Computed binding of a 69-residue minibinder to RNA polymerase sigma-E factor

The target is RNA polymerase sigma-E factor from Bacillota, and the sequence used may be only one domain of it.

Target sequence: MTYIGESEPLPPPLNQEEEEYLLSRLHTGDQEIRSMLIERNLRLVVYIARKFENVGVNIEDLVSIGTIGLIKAVNTFDLEKKIKLVTYASRCIENEILMFLRRNSKVRAEVSFDEPLNID

Starting minibinder: QELTIEELTIRIAQLAIDIAFLERFLRDIDDDDGDGEFDDLRAQIRENIRADRRATRRAIRARRRRERQ

Modelled complex:
Amino acid sequence: MTYIGESEPLPPPLNQEEEEYLLSRLHTGDQEIRSMLIERNLRLVVYIARKFENVGVNIEDLVSIGTIGLIKAVNTFDLEKKIKLVTYASRCIENEILMFLRRNSKVRAEVSFDEPLNID
Amino acid sequence: QELTIEELTIRIAQLAIDIAFLERFLRDIDDDDGDGEFDDLRAQIRENIRADRRATRRAIRARRRRERQ
């Protein structure tokens, strides 16, 4: 898989016990908890970003954009909704990439729709 | 504290939707990743599905108990 940097592999995903612990403490605003949730989900970002690599944006930029989506997912995750972080984050990552691509197409756009992204 | 029968029914439906999403996600990874590049992600998804299935069984048992009350 693509690494962040040539010699440094991505951190492994969280197991269920680790994830439950970190998510239960997310409300405290602890920056270390947020950083771990983000860093331990970077494989998810890379996987989703690769689905867009044929659109003329290099993979490193797509991963950076997708990471913004993951950060937003961690910042807005609602433990009470009984949905897995992977599920919620997947939608946020994909949405962030799609919004970026939509903005890039705006210059040459045939903008004929009044269909803004209204999911948040 | 203790969920009502209606709340438990909604919870079971939510879990079913989440499981369906995760199962499709897992199938997509299996189709895309013949080289094993995403084995860790695949394992994570499987673990999340198992957790959701356990939560579903617990919710079904809890609903049965409330129906007897």

Everything said here about binding was read from predicted structures; no one has measured any of it.

Trial 1 put a mutation on the second helix of the starting design, which was the first incumbent. Note on Asn48Tyr: predicted binding went down. In the incumbent, the binder's Asn48 hydrogen-bonded to the target's Gln16 and lay against its Lys84. With tyrosine there, the model gave no dependable placement of the binder. Tyrosine is much bulkier than asparagine and may not have fitted in the same space. Asn48 stayed.

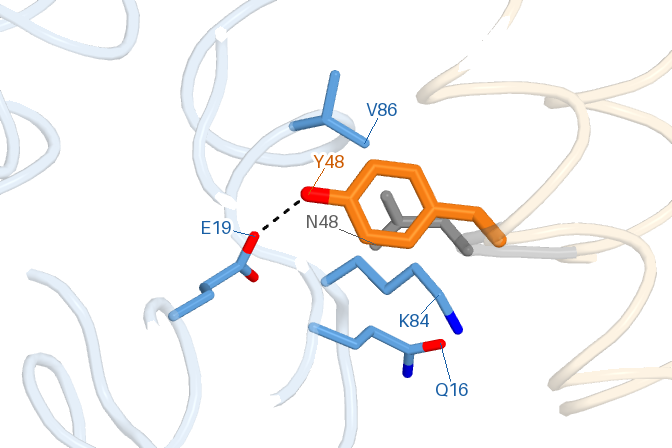
Asn48Tyr, with the old side chain in gray, the new one in orange and the target's Gln16, Glu19, Lys84 and Val86 in blue. The close-ups each come from a single predicted structure, whose polar contacts are dashed; the text goes by what most predictions agree on, which may be fewer bonds.

Trial 2 turned to the first helix. Phe25Tyr, when placed in the incumbent, was predicted to shift binding to the target very unfavorably. Phe25 had rested on the target's Leu44 and Tyr47, and the tyrosine variant had no pose that could be trusted. The two side chains differ by one hydroxyl, so a likely reason is that this greasy spot tolerates a polar group poorly. The phenylalanine was kept.

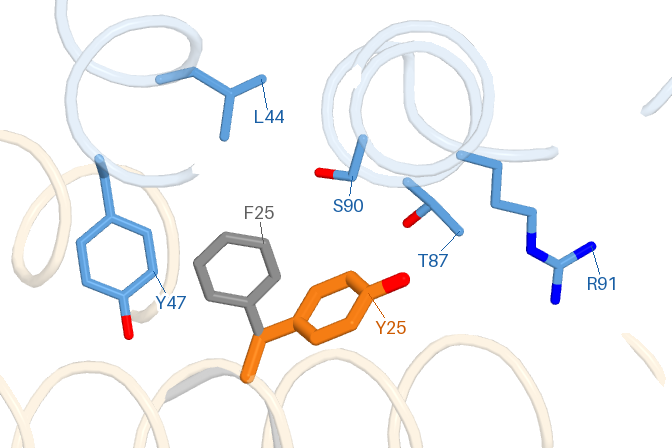
Phe25Tyr, the variant laid onto the earlier design's pose, with the target's Leu44, Tyr47, Thr87, Ser90 and Arg91.

Trial 3 tested Gln44Pro, in the second helix. The variant was predicted to bind the target much less strongly than the incumbent. Gln44 had hydrogen-bonded to the target's Asn41 and touched its Pro13 and Val86. Proline gave no reliable pose. It cannot make the glutamine's side-chain hydrogen bond, and it tends to disrupt a helix, either of which could account for the loss. The incumbent was unchanged.

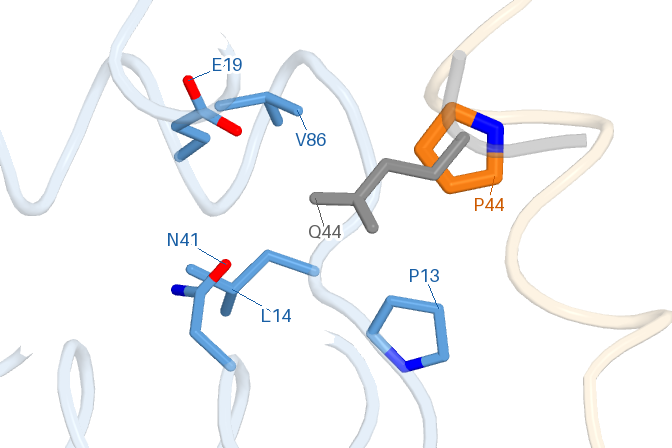
Gln44Pro, with the target's Pro13, Leu14, Glu19, Asn41 and Val86.

Trial 4 returned to position 25 with a different residue. With Phe25Ile adopted, the binder was expected to hold the target far more loosely. Again the contacts at stake were those with the target's Leu44 and Tyr47, and again the prediction settled on no convincing pose. Isoleucine is greasy but smaller than phenylalanine and has no ring, so it probably covers those two residues less well. Phe25 remained.

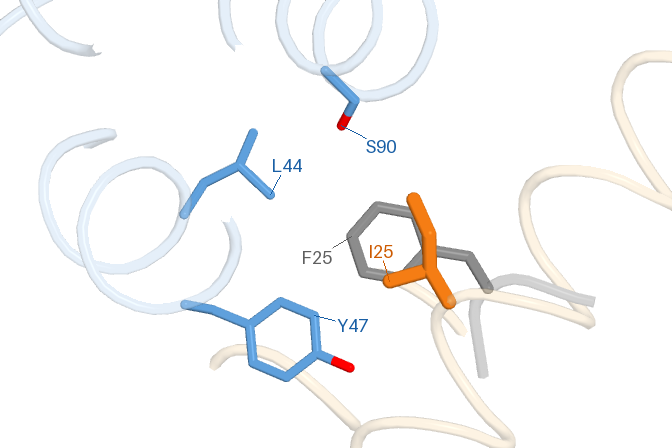
Phe25Ile, with the target's Leu44, Tyr47 and Ser90.

Trial 5 made two mutations in the first helix. The Gln14Ala/Phe21Tyr variant, set against the incumbent, was a stronger predicted binder of the target. Residue 14 lies at the margin: glutamine had only grazed the target's Lys81, and alanine grazed Lys81 and Lys82. Residue 21 lay against the target's Thr87 and Ser90 both as phenylalanine and as tyrosine. Tyrosine's hydroxyl may suit those two polar neighbors, but the mutations were never separated, so neither can be credited alone. Both were carried forward in the new incumbent.

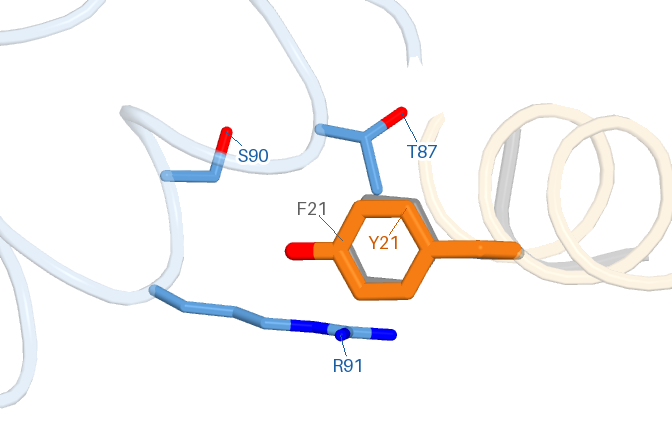
Phe21Tyr, with the target's Thr87, Ser90 and Arg91.

Trial 6 examined the neighboring position in the first helix. If Leu22Val was made, binding to the target was likely to be much poorer. Leu22 made only light contact with the target's Lys84, Val86 and Thr87, yet the valine variant had no pose worth trusting. Valine is the shorter side chain and may leave a gap, though such slight contacts hardly explain so large a predicted loss. Leu22 stayed in place.

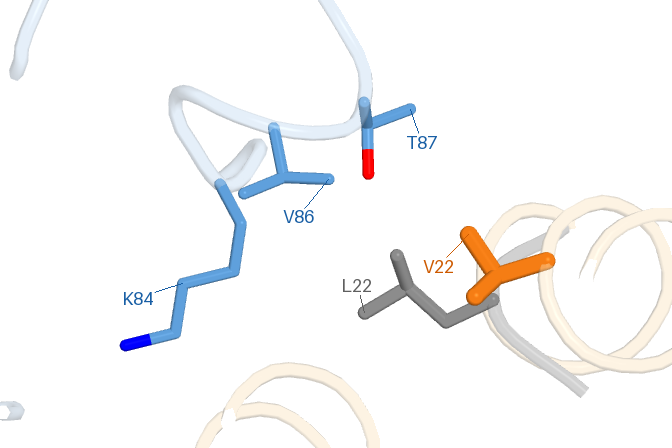
Leu22Val, the variant laid onto the earlier design's pose, with the target's Lys84, Val86 and Thr87.

Trial 7 moved to the second helix. Note on Ala51Gly: predicted binding went down. Ala51 had sat against the target's Gln16, and glycine kept no lasting contact with the target. Glycine has no side chain to offer and also makes a helix more flexible, so the loss probably reflects one or both. The alanine was retained.

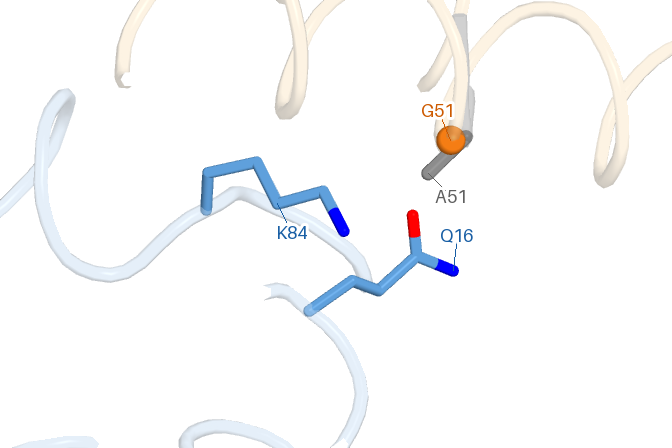
Ala51Gly, with the target's Gln16 and Lys84.

Trial 8 tested Leu41Tyr, also in the second helix. When placed in the incumbent, it was predicted to shift binding to the target very unfavorably. Leu41 had nestled against the target's Leu44 and Tyr47, the same pair that Phe25 meets from the first helix. The tyrosine variant gave no trustworthy pose. Tyrosine is larger and carries a hydroxyl, and either feature could be unwelcome in a greasy contact already shared with Phe25. Leu41 was kept.

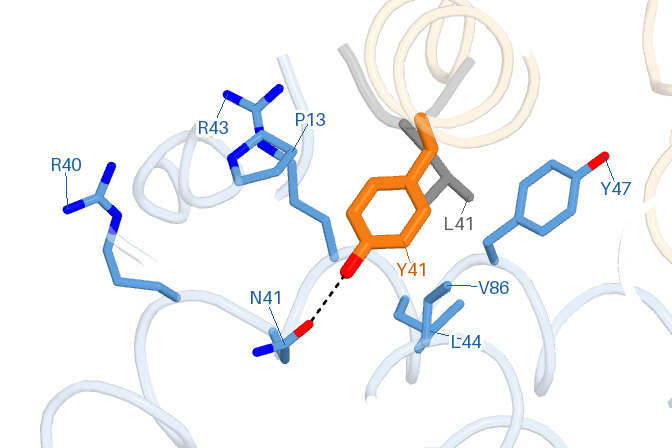
Leu41Tyr, with the target's Pro13, Arg40, Asn41, Arg43, Leu44, Tyr47 and Val86.

Trial 9 tested Ile29Leu, near the end of the first helix. The variant was predicted to bind the target more strongly than the incumbent. Isoleucine had touched the target's Tyr47 with its side chain while its backbone hydrogen-bonded to the same tyrosine, and leucine did both as well. The listed contacts therefore do not explain the gain; a slightly better fit of the differently branched side chain is possible. Leu29 joined the incumbent.

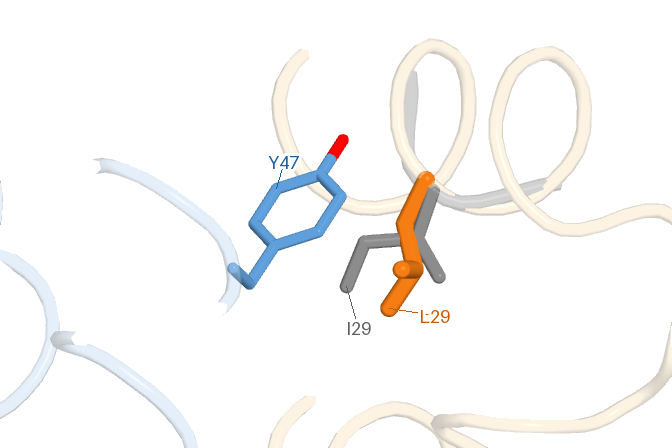
Ile29Leu, with the target's Tyr47.

Trial 10 cut that same side chain down. With Leu29Ala adopted, the binder was expected to hold the target far more loosely. Leu29 had offered both its side chain and a backbone hydrogen bond to the target's Tyr47, and with alanine the model reached no firm pose. Alanine has much less greasy surface to set against the tyrosine ring, which probably matters here. The leucine remained.

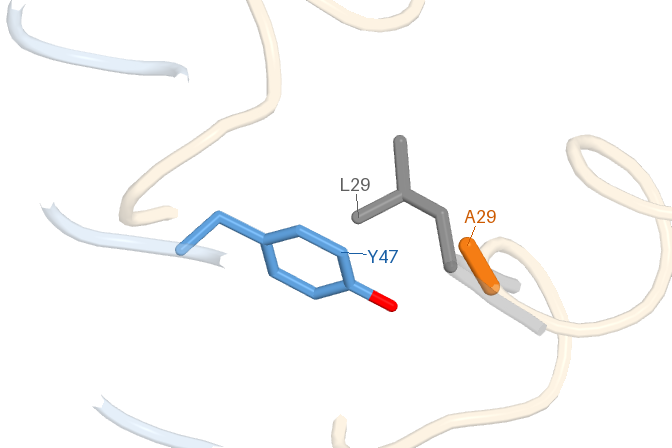
Leu29Ala, the variant laid onto the earlier design's pose, with the target's Tyr47.

Trial 11 paired a mutation in each helix. The Leu22Phe/Glu47Pro variant, set against the incumbent, was a far weaker predicted binder of the target. Leu22 had brushed the target's Lys84, Val86 and Thr87, and Glu47 had lain against its Gln16; no dependable pose came out for the variant. Proline within a helix is a plausible culprit, but the phenylalanine could have contributed, and this trial cannot divide the blame. Neither mutation was kept.

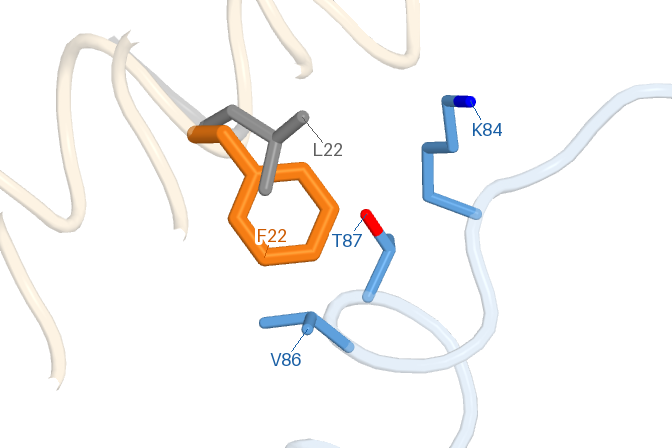
Leu22Phe, the variant laid onto the earlier design's pose, with the target's Lys84, Val86 and Thr87.

Trial 12 combined a mutation in the loop between the helices with one in the second helix. If Glu37Tyr/Ala51Gln was made, binding to the target was likely to be much poorer. Glu37 had formed a salt bridge with the target's Arg50, while Ala51 only skimmed Gln16 and Lys84. The double variant had no credible pose. Tyrosine has no negative charge with which to pair the arginine, a probable cost, although the bulkier glutamine may have added to it. The incumbent stood.

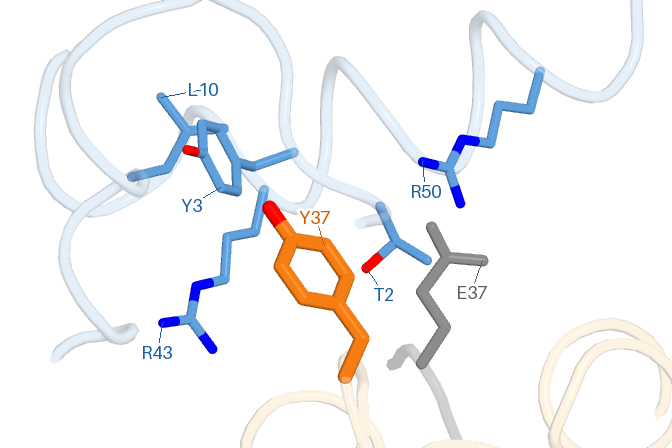
Glu37Tyr, with the target's Thr2, Tyr3, Leu10, Arg43 and Arg50.

Trial 13 went back to position 44. Note on Gln44Thr: predicted binding went down. The glutamine's hydrogen bond to the target's Asn41 disappeared, as did its contact with Val86, and threonine merely grazed Pro13 and Leu14. Elsewhere, the binder's Asp18 came away from the target's Lys84 and Asn48 lost its hydrogen bond to Gln16. Threonine is polar but shorter, so it probably cannot reach what glutamine reached. Gln44 was kept.

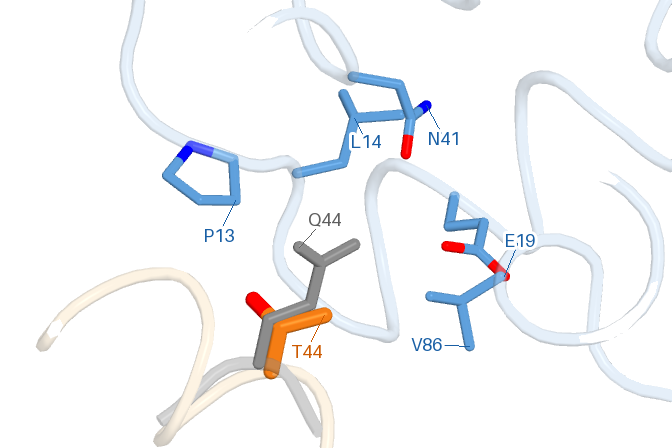
Gln44Thr, with the target's Pro13, Leu14, Glu19, Asn41 and Val86.

Trial 14 tested Phe38Tyr, in the loop. When placed in the incumbent, it was predicted to shift binding to the target very unfavorably. Phe38 had covered the target's Val46, Tyr47 and Arg50, whereas tyrosine held on to Tyr47 alone. Asn48's hydrogen bond to the target's Gln16 was also lost. The added hydroxyl may sit badly beside a greasy residue such as Val46. Phe38 stayed.

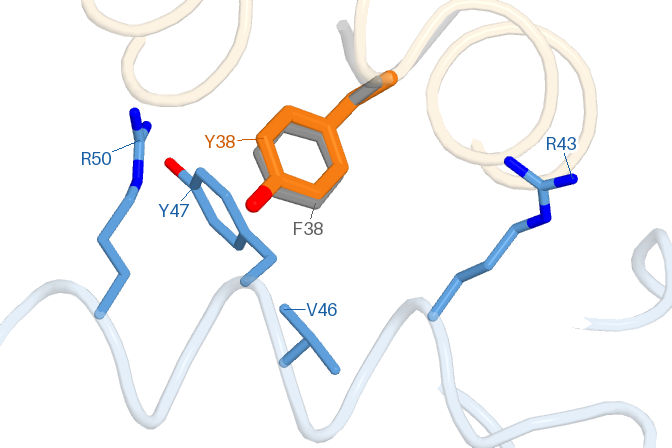
Phe38Tyr, with the target's Arg43, Val46, Tyr47 and Arg50.

Trial 15 tested Ile17Glu, in the first helix. The variant was predicted to bind the target more strongly than the incumbent. Neither the isoleucine nor the glutamate made a lasting contact with the target, so the contacts do not explain the gain. A negative charge might be drawn at longer range to the target's many lysines and arginines, but that is only a guess. Glu17 was carried forward.

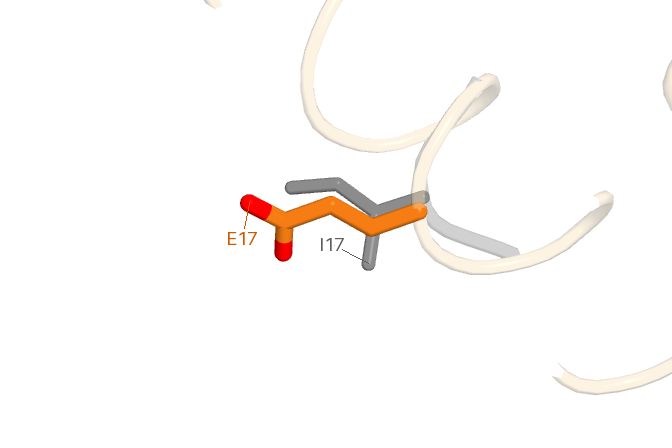
Ile17Glu, with no target residue close enough to be drawn.

Trial 16 repeated an earlier mutation in the improved background. With Phe25Ile adopted, the binder was again expected to hold the target far more loosely. Phe25 now touched the target's Leu44, Tyr47 and Ile48. This time there was a pose to inspect, but the binder had shifted, and isoleucine met Val86 instead. Asp18 lost its contacts with Lys84, including a hydrogen bond to that residue's backbone, and Leu29's backbone lost its hydrogen bond to Tyr47. The smaller, ringless side chain probably anchors the helix less well. Phe25 remained.

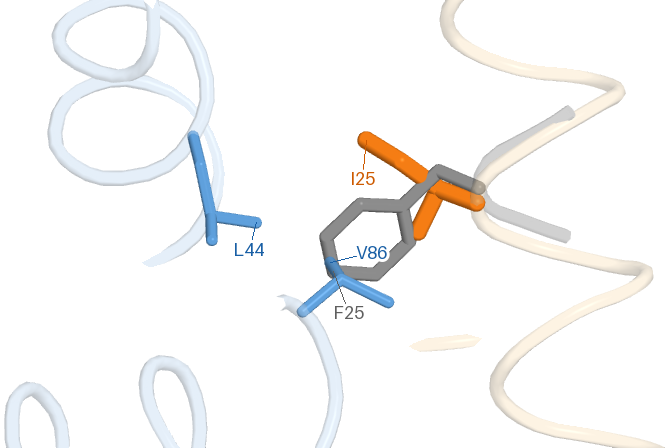
Phe25Ile, the old binder laid onto the new pose, with the target's Leu44 and Val86.

Trial 17 changed two positions in the first helix. The Arg11Trp/Leu29Phe variant, set against the incumbent, was a weaker predicted binder of the target. Arg11 had lain against the target's Lys82 despite their like charges, and tryptophan still touched that lysine. Phe29 still met Tyr47, but the backbone hydrogen bond there was gone. Phe25, Asp32 and Asn48 each lost a contact as well. Phenylalanine's bulk may have disturbed the helix at position 29, but the tryptophan cannot be cleared. Neither mutation was adopted.

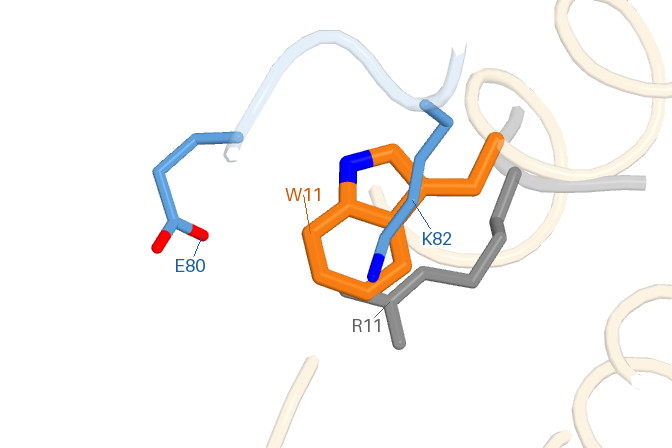
Arg11Trp, with the target's Glu80 and Lys82.

The overall best design is therefore the incumbent from trial 15, carrying Gln14Ala, Ile17Glu, Phe21Tyr and Ile29Leu. It is predicted to bind far better than the starting design, with a confidently modelled interface.

Best design: QELTIEELTIRIAALAEDIAYLERFLRDLDDDDGDGEFDDLRAQIRENIRADRRATRRAIRARRRRERQ

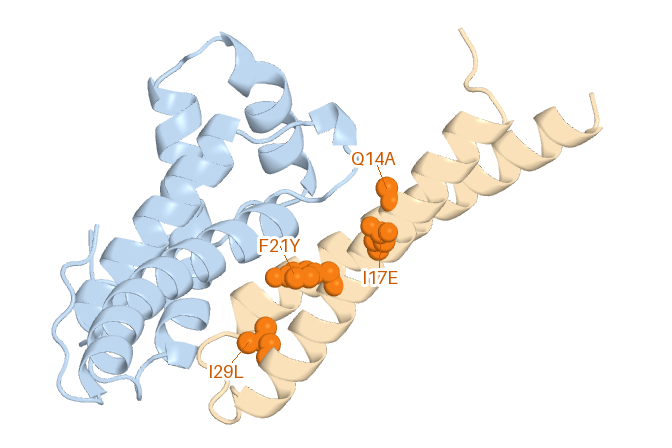
The whole final complex, with the target in pale blue, the binder in pale orange and the side chains that differ from the start as orange spheres.

What the predictions favor is a greasy center around the target's Leu44 and Tyr47, ringed by polar and charged contacts. Position 25 wants phenylalanine: tyrosine failed there once and isoleucine twice. Position 41 favors leucine over tyrosine, and position 38 favors phenylalanine over tyrosine. At position 29 leucine did better than isoleucine and much better than alanine; phenylalanine was tried only alongside another mutation. Leucine also looks best at position 22, where valine was costly. Tyrosine is acceptable at position 21, beside Thr87 and Ser90, though its own share of the gain is unknown.

In the second helix, glutamine at 44 and asparagine at 48 are worth keeping for their polar contacts, and a small alanine at 51 is preferred to glycine. Glu37 in the loop is well matched to Arg50, although its replacement was tested only in a pair. Asp18, which meets Thr87 and Lys84, was never mutated, so its value rests on contacts alone. The things to avoid are proline in the second helix, a hydroxyl added to the greasy center, and smaller side chains where phenylalanine or leucine fills the space.